User: The target is a PIN domain-containing protein from Actinomycetota. What is its binding site like?

Target sequence: MTLILDAGGLSVLAGQRARLAELRQRGCWPAQLPAVVLAEALTGDHRRDFHTNRLLRTCQIRDVTAPLAREGAKLRTATGRAGTITATDAIVAAFAATCREPLVLTSDPRDLTALTAHATRPVTIASM

Starting minibinder, 84 residues: GLTPRERRIAALIRIAELAHFAKLGALEDEEDRKSAAINRDADNGLSKAEVKRRYIALLAEFNRKYQVLEDKWQAKKAEIRRSV

Backbone model:
Amino acid sequence: MTLILDAGGLSVLAGQRARLAELRQRGCWPAQLPAVVLAEALTGDHRRDFHTNRLLRTCQIRDVTAPLAREGAKLRTATGRAGTITATDAIVAAFAATCREPLVLTSDPRDLTALTAHATRPVTIASM
Amino acid sequence: GLTPRERRIAALIRIAELAHFAKLGALEDEEDRKSAAINRDADNGLSKAEVKRRYIALLAEFNRKYQVLEDKWQAKKAEIRRSV
């Protein structure tokens, strides 16, 4: 199983030490995320970003390659909702589909569920 | 399937990983106590510029501590793989 975080999942988990400890005890860590998630999750203020940056130190942050971005665009178009679904969510969905037994942790599962319905591999979405 | 050697390596790594996360949690607890002290000083009138300087210093201190712990963890994994 591969645990993947979007910006919402990262933010919630950064504030929930007990849940983080549980995931580590289950062998779900390190979590993985595409680098574009950082652009959405961080403010650039050291104080505001303190817990998120600490959590990110223990994650595997993955490059967003052109092939990954192209696959994200394909998923986004396939939803028929490209005007409302963000590029970030599309890239998270495409990334998750490349992982073994993917579980995406998110604060808002609606768009990721729509995107991953078109993925070639099953992706489990969990709401925080 | 995993081979018997691969299963033994995975089991040993799992035990060492739990110990590593316990040490990581202890460092995170220490960092939280120090950041809370900075936040109390901010609430008591410490300037925004000094609060920022103290957060940068705290992060630098703990980046060093986290790196030491990470290096030990990687060395432990390599040792396990060599010993089996």

Reply: The site is mostly helical and rich in arginine, including the target's R17, R24, R47, R54 and R57, with ring side chains at W29, H46, F50 and H51. The binder faces it with two helices. All structures and outcomes here are computational predictions, not measurements.

User: The first step is F21G, in binder helix 1. What happens?

Reply: The predicted effect is negative, so the starting sequence remains the working design. The phenylalanine rests against target R24 and W29, whereas glycine makes no lasting contact. Losing that packing probably matters, and glycine may also loosen the helix.

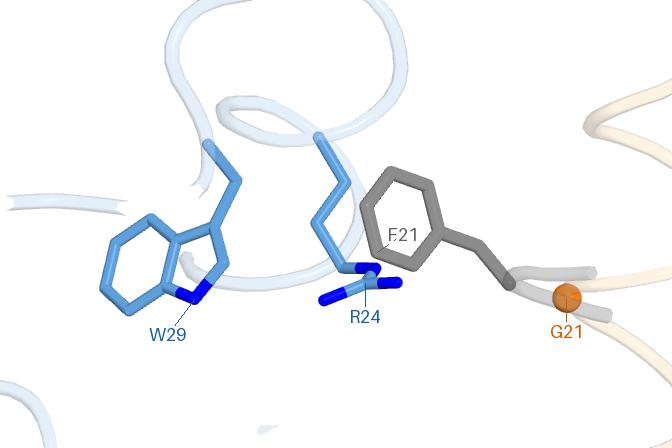
F21G beside target R24 and W29, with the old side chain gray, the new one orange and target residues blue. Only one of the repeated predictions is pictured each time, with dashes for its possible hydrogen bonds; some don't hold up in repeat predictions, and the text doesn't count them.

User: What about L59R, in helix 2?

Reply: It ranks higher and becomes the working design. Leucine lies against target H46 and F50, while arginine lies against target N53. Elsewhere, binder L24 gains packing on target R24, and binder E31 switches its salt bridge from target R54 to R57. The benefit may come from this wider adjustment.

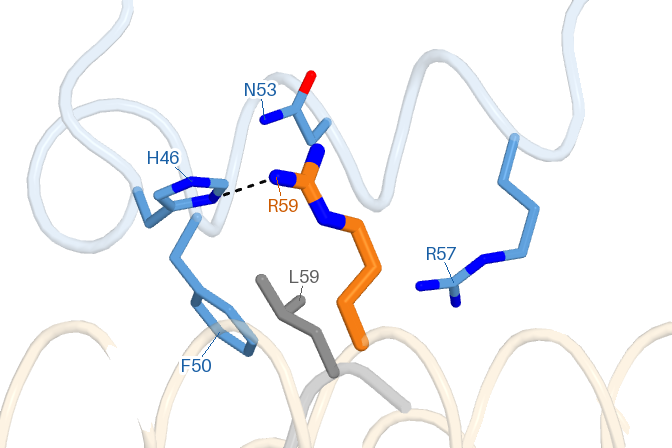
L59R with target H46, F50, N53 and R57.

User: And L24Q, in helix 1?

Reply: The ranking is about the same, so leucine stays. Glutamine replaces packing against target R24 and T58 with a hydrogen bond to that arginine, apparently an even trade.

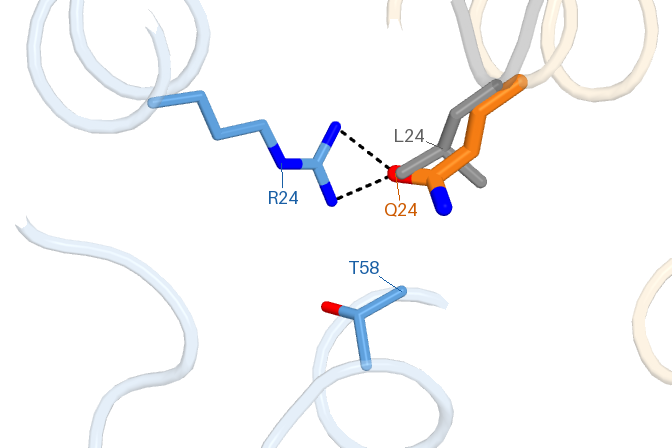
L24Q with target R24 and T58.

User: What does G25S do at the next position?

Reply: The modelled interface improves, and the substitution is kept. Glycine only grazes target R17, but serine hydrogen-bonds to it through both backbone and side chain. Those bonds may help, as may simply replacing a flexible glycine within a helix.

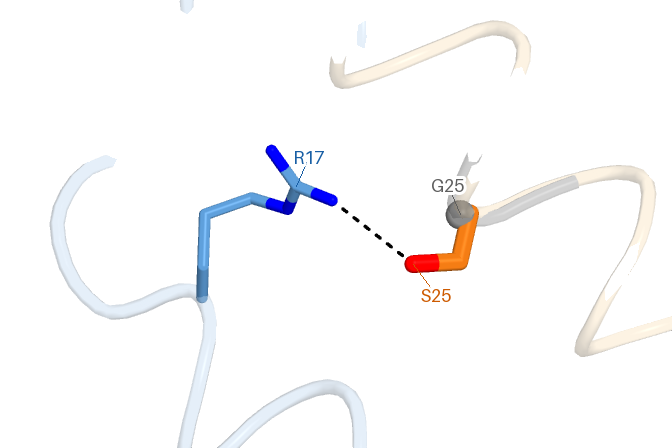
G25S beside target R17.

User: How does I56Y fare in helix 2?

Reply: It ranks far lower, and isoleucine is retained. Tyrosine keeps the packing on target H46 and adds a hydrogen bond to it, but other contacts shift, and binder K52 loses touch with that histidine. The larger ring may be hard to accommodate; an extra hydrogen bond does not guarantee a better prediction.

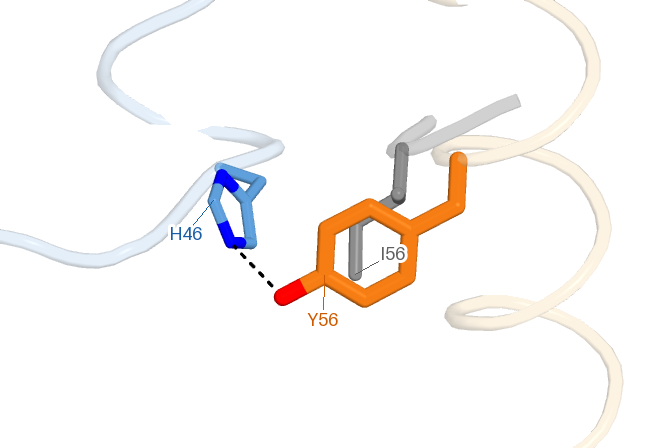
I56Y beside target H46.

User: What follows from R14Q, in helix 1?

Reply: This is a poorer predicted binder and is dropped. Arginine donates a hydrogen bond to the backbone of target Q25. Glutamine finds no stable partner, plausibly because it is too short to reach.

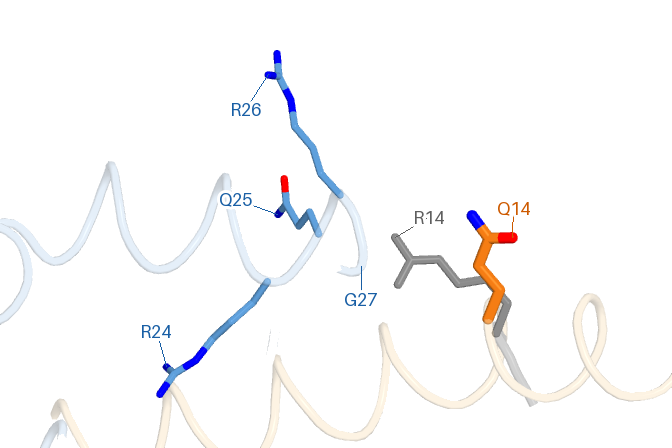
R14Q with target R24, Q25, R26 and G27.

User: And L18D, one turn along?

Reply: The predicted effect is strongly negative, so leucine stays. It normally sits against target Q25, and with aspartate the binder cannot be placed reliably. A short, charged side chain probably serves poorly for that packing, though there are no trustworthy new contacts to check.

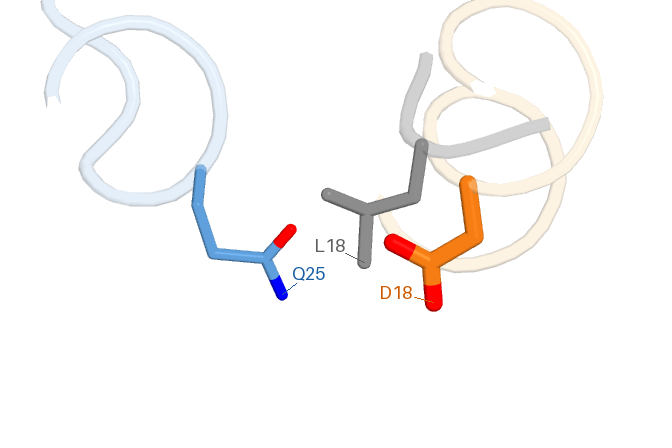
L18D, laid onto the earlier design's pose, beside target Q25.

User: What happens with E31S, also in helix 1?

Reply: The modelled interface improves greatly, and serine joins the working design. Glutamate lies against target F50 and R54 and forms a salt bridge with R57. Serine instead hydrogen-bonds to target R54 while still packing against it. Binder D32 gains a hydrogen bond to target H51, and binder L58 and R59 settle onto target F50. A smaller residue may let the helices seat better, although size alone is not established as the cause.

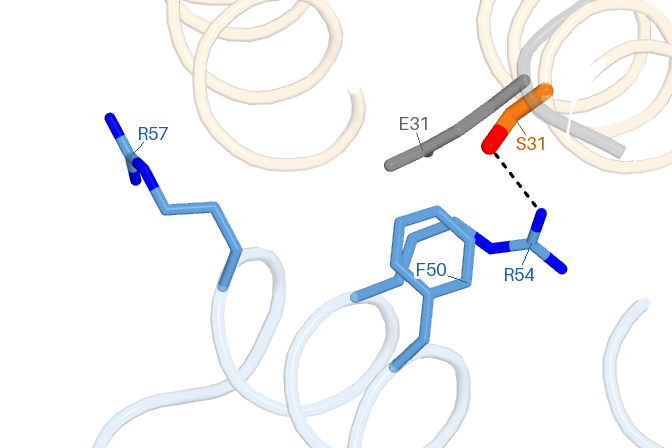
E31S with target F50, R54 and R57.

User: Returning to binder position 25, what about S25M?

Reply: The predicted effect is neutral, and serine stays. Methionine keeps the backbone hydrogen bond to target R17 and spreads across target R17, L20, A21 and R24. The serine's side-chain bond disappears, as does the salt bridge from binder D32 to target R17, perhaps cancelling the added packing.

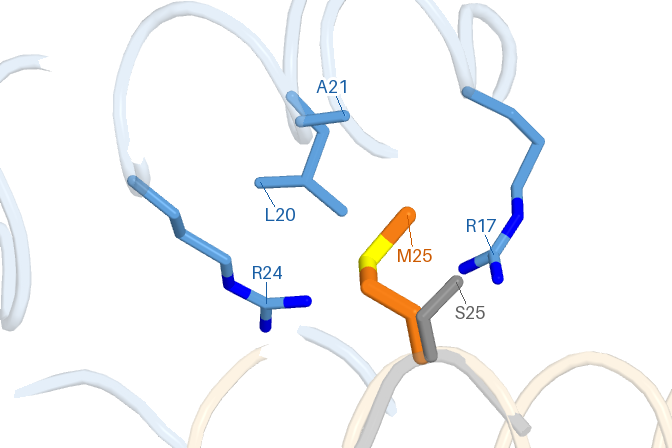
S25M with target R17, L20, A21 and R24.

User: What does R59A do?

Reply: It ranks about level, so arginine is carried forward. Alanine still touches target F50 but gives up target N53. This suggests that the earlier gain at this position needs neither arginine's charge nor its reach, and may owe more to removing leucine.

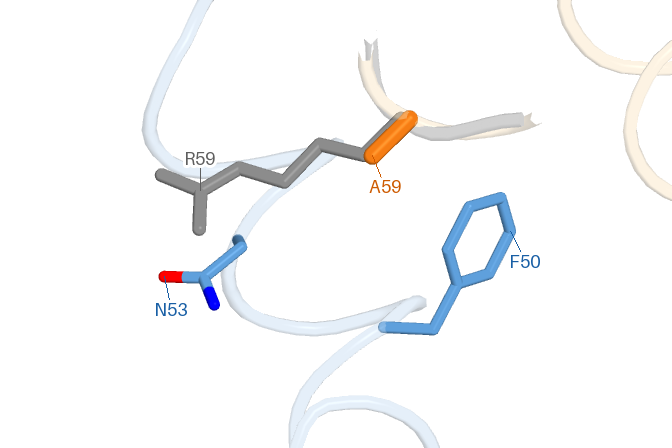
R59A with target F50 and N53.

User: And the neighbouring substitution L58V?

Reply: The modelled interface holds steady, and leucine remains. Both side chains rest on target F50, so either hydrophobic residue seems adequate beside that ring.

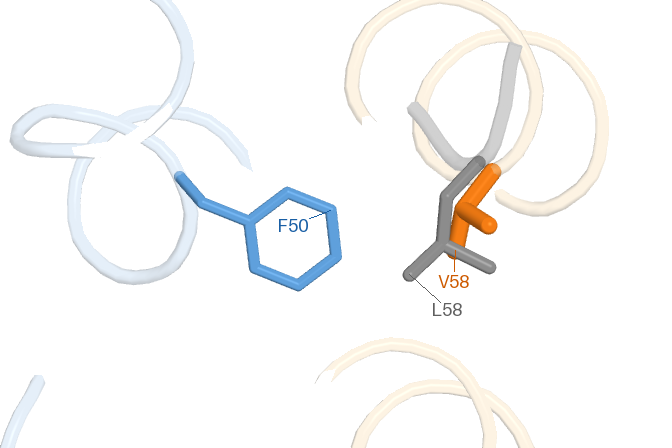
L58V beside target F50.

User: How does S25W compare with the working design?

Reply: It is a comparable predicted binder and is not adopted. Tryptophan exchanges serine's hydrogen bonds for packing on target R17 and A21, while binder E28 loses its salt bridge to target R17. Since serine, methionine and tryptophan fare alike, their shared advantage may be that they are not glycine.

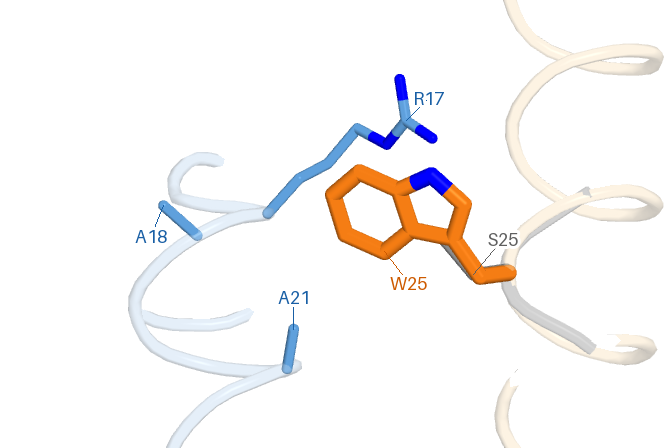
S25W with target R17, A18 and A21.

User: What about Q67M, in helix 2?

Reply: The ranking hardly moves, and glutamine stays. Its hydrogen bond to target R57 gives way to a glancing contact from methionine, so that bond appears to contribute little.

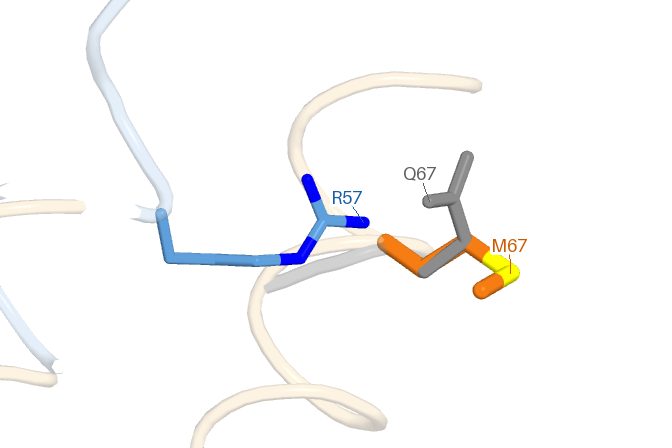
Q67M beside target R57.

User: The next step is Y55E, in the same helix. What is the result?

Reply: The modelled interface deteriorates, so tyrosine is kept. Its ring lies across target H46, R47 and F50. Glutamate contacts only R47 of these, adding a salt bridge, and binder R59 loses its packing on target F50. Charge pairing apparently cannot replace the broad aromatic contact.

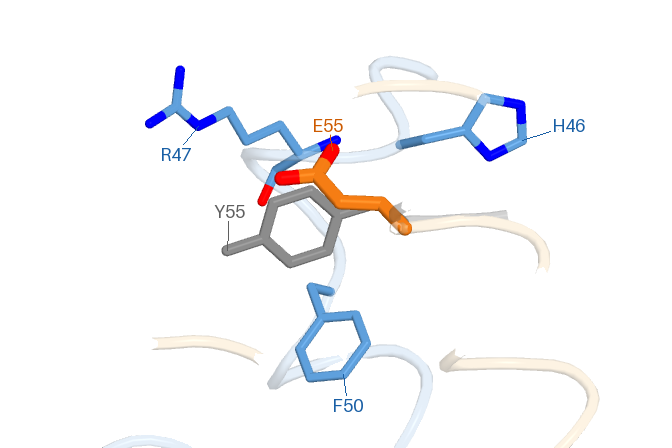
Y55E with target H46, R47 and F50.

User: Back in helix 1, what does F21W do?

Reply: There is no clear predicted change, and phenylalanine remains. Tryptophan preserves the packing on target R24 and W29 and adds a hydrogen bond to that arginine's backbone. The aromatic surface common to both residues seems to be what counts.

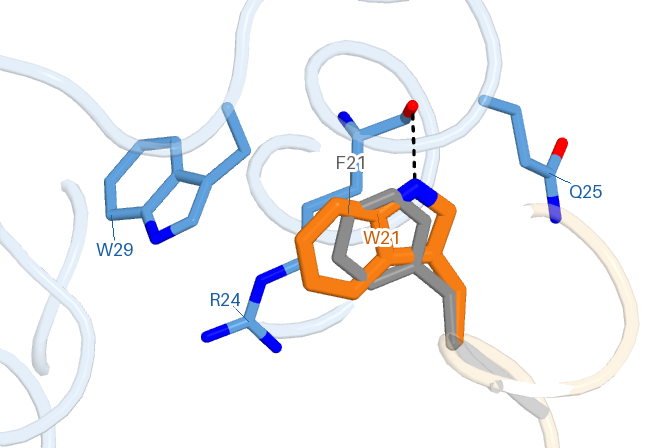
F21W with target R24, Q25 and W29.

User: And D29A, further along that helix?

Reply: It ranks much the same and is not carried forward. Aspartate's salt bridge to target R17 is lost, and alanine scarcely reaches it. Binder S25 and E28 also lose their polar links to that arginine, while binder D32 gains packing on it. The network there appears to have bonds to spare.

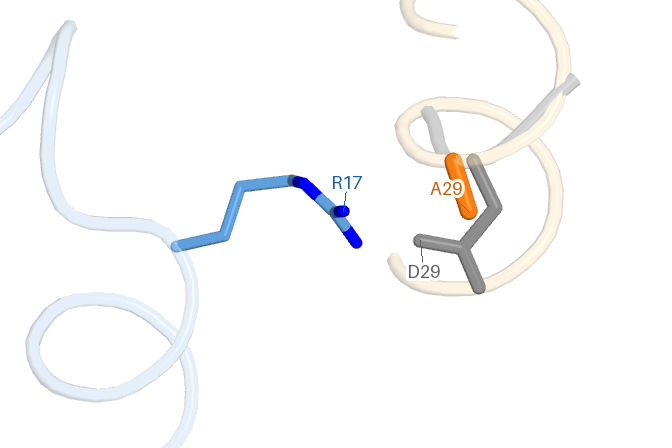
D29A beside target R17.

User: What comes of N39F, also in helix 1?

Reply: The result is a far poorer predicted binder, so asparagine stays. It hydrogen-bonds to target R47, whereas the phenylalanine variant has no dependable modelled placement. The lost bond, the added bulk or both could be responsible.

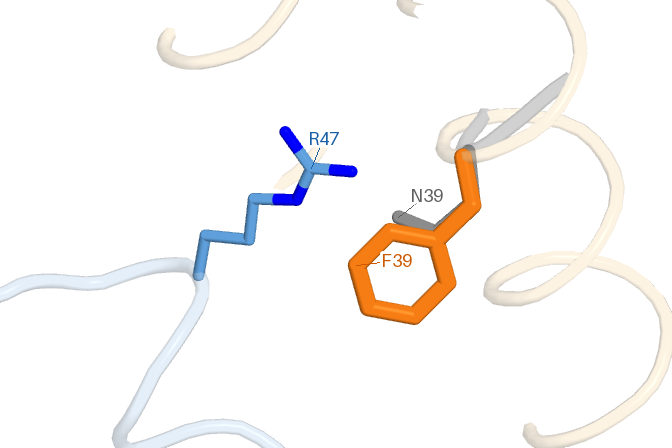
N39F, laid onto the earlier design's pose, beside target R47.

User: How about F21E?

Reply: It ranks far lower and is discarded. Without the ring against target R24 and W29, the prediction settles on no reliable arrangement. An acid might seem suited to a nearby arginine, but the glycine, tryptophan and glutamate results together suggest that this position needs a large packing surface.

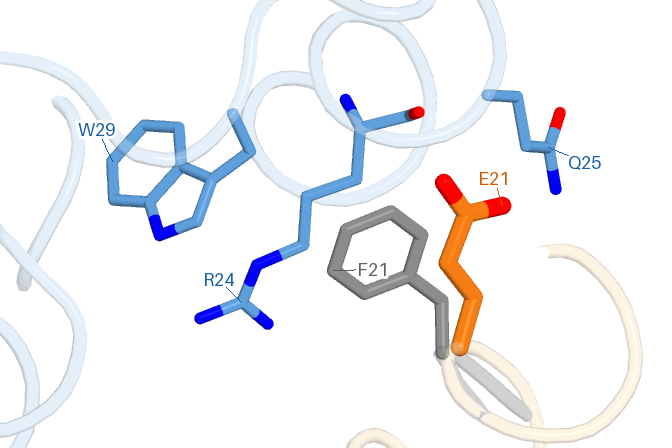
F21E, laid onto the earlier design's pose, with target R24, Q25 and W29.

User: And S31Q?

Reply: The predicted effect is negligible, and serine stays. Glutamine trades the hydrogen bond and packing at target R54 for contact with target F50, and binder F62 picks up target T58. Glutamine is about as large as glutamate, so the earlier gain may reflect removing the negative charge more than shrinking the side chain.

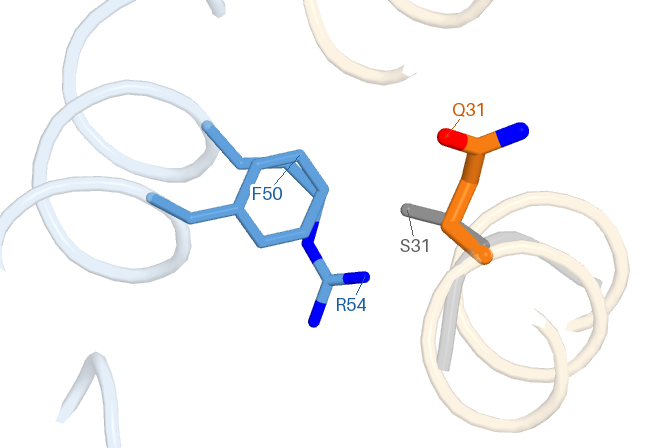
S31Q with target F50 and R54.

User: Which design is best overall?

Reply: It is the one carrying L59R, G25S and E31S, which ranks far higher than the start and has a confidently predicted interface.

Final sequence: GLTPRERRIAALIRIAELAHFAKLSALEDESDRKSAAINRDADNGLSKAEVKRRYIALRAEFNRKYQVLEDKWQAKKAEIRRSV

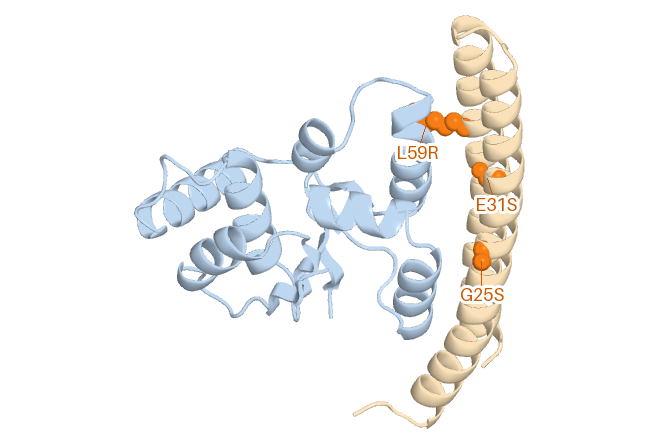
The whole final complex, with the target pale blue, the binder pale orange and side chains that differ from the start as orange spheres.

User: What does this target want from a binder?

Reply: On binder helix 1, the predictions favor an aromatic residue at 21 against target R24 and W29, leucine at 18 against target Q25, arginine at 14 reaching that glutamine's backbone, and asparagine at 39 beside target R47. They prefer neutral serine or glutamine to glutamate at 31, and something other than glycine at 25. Binder E28 and D32 pair with target arginines, though no substitution tests them.

On helix 2, they favor tyrosine at 55 across target H46, R47 and F50, isoleucine at 56, and arginine or alanine over leucine at 59. Binder positions 24, 29, 58 and 67 tolerate the substitutions tried.

The predictions argue against glycine at binder position 21, bulky rings at 39 and 56, and acids at 18, 21, 31 and 55. Even on this arginine-rich site, they favor preserving the packing over adding negative charge.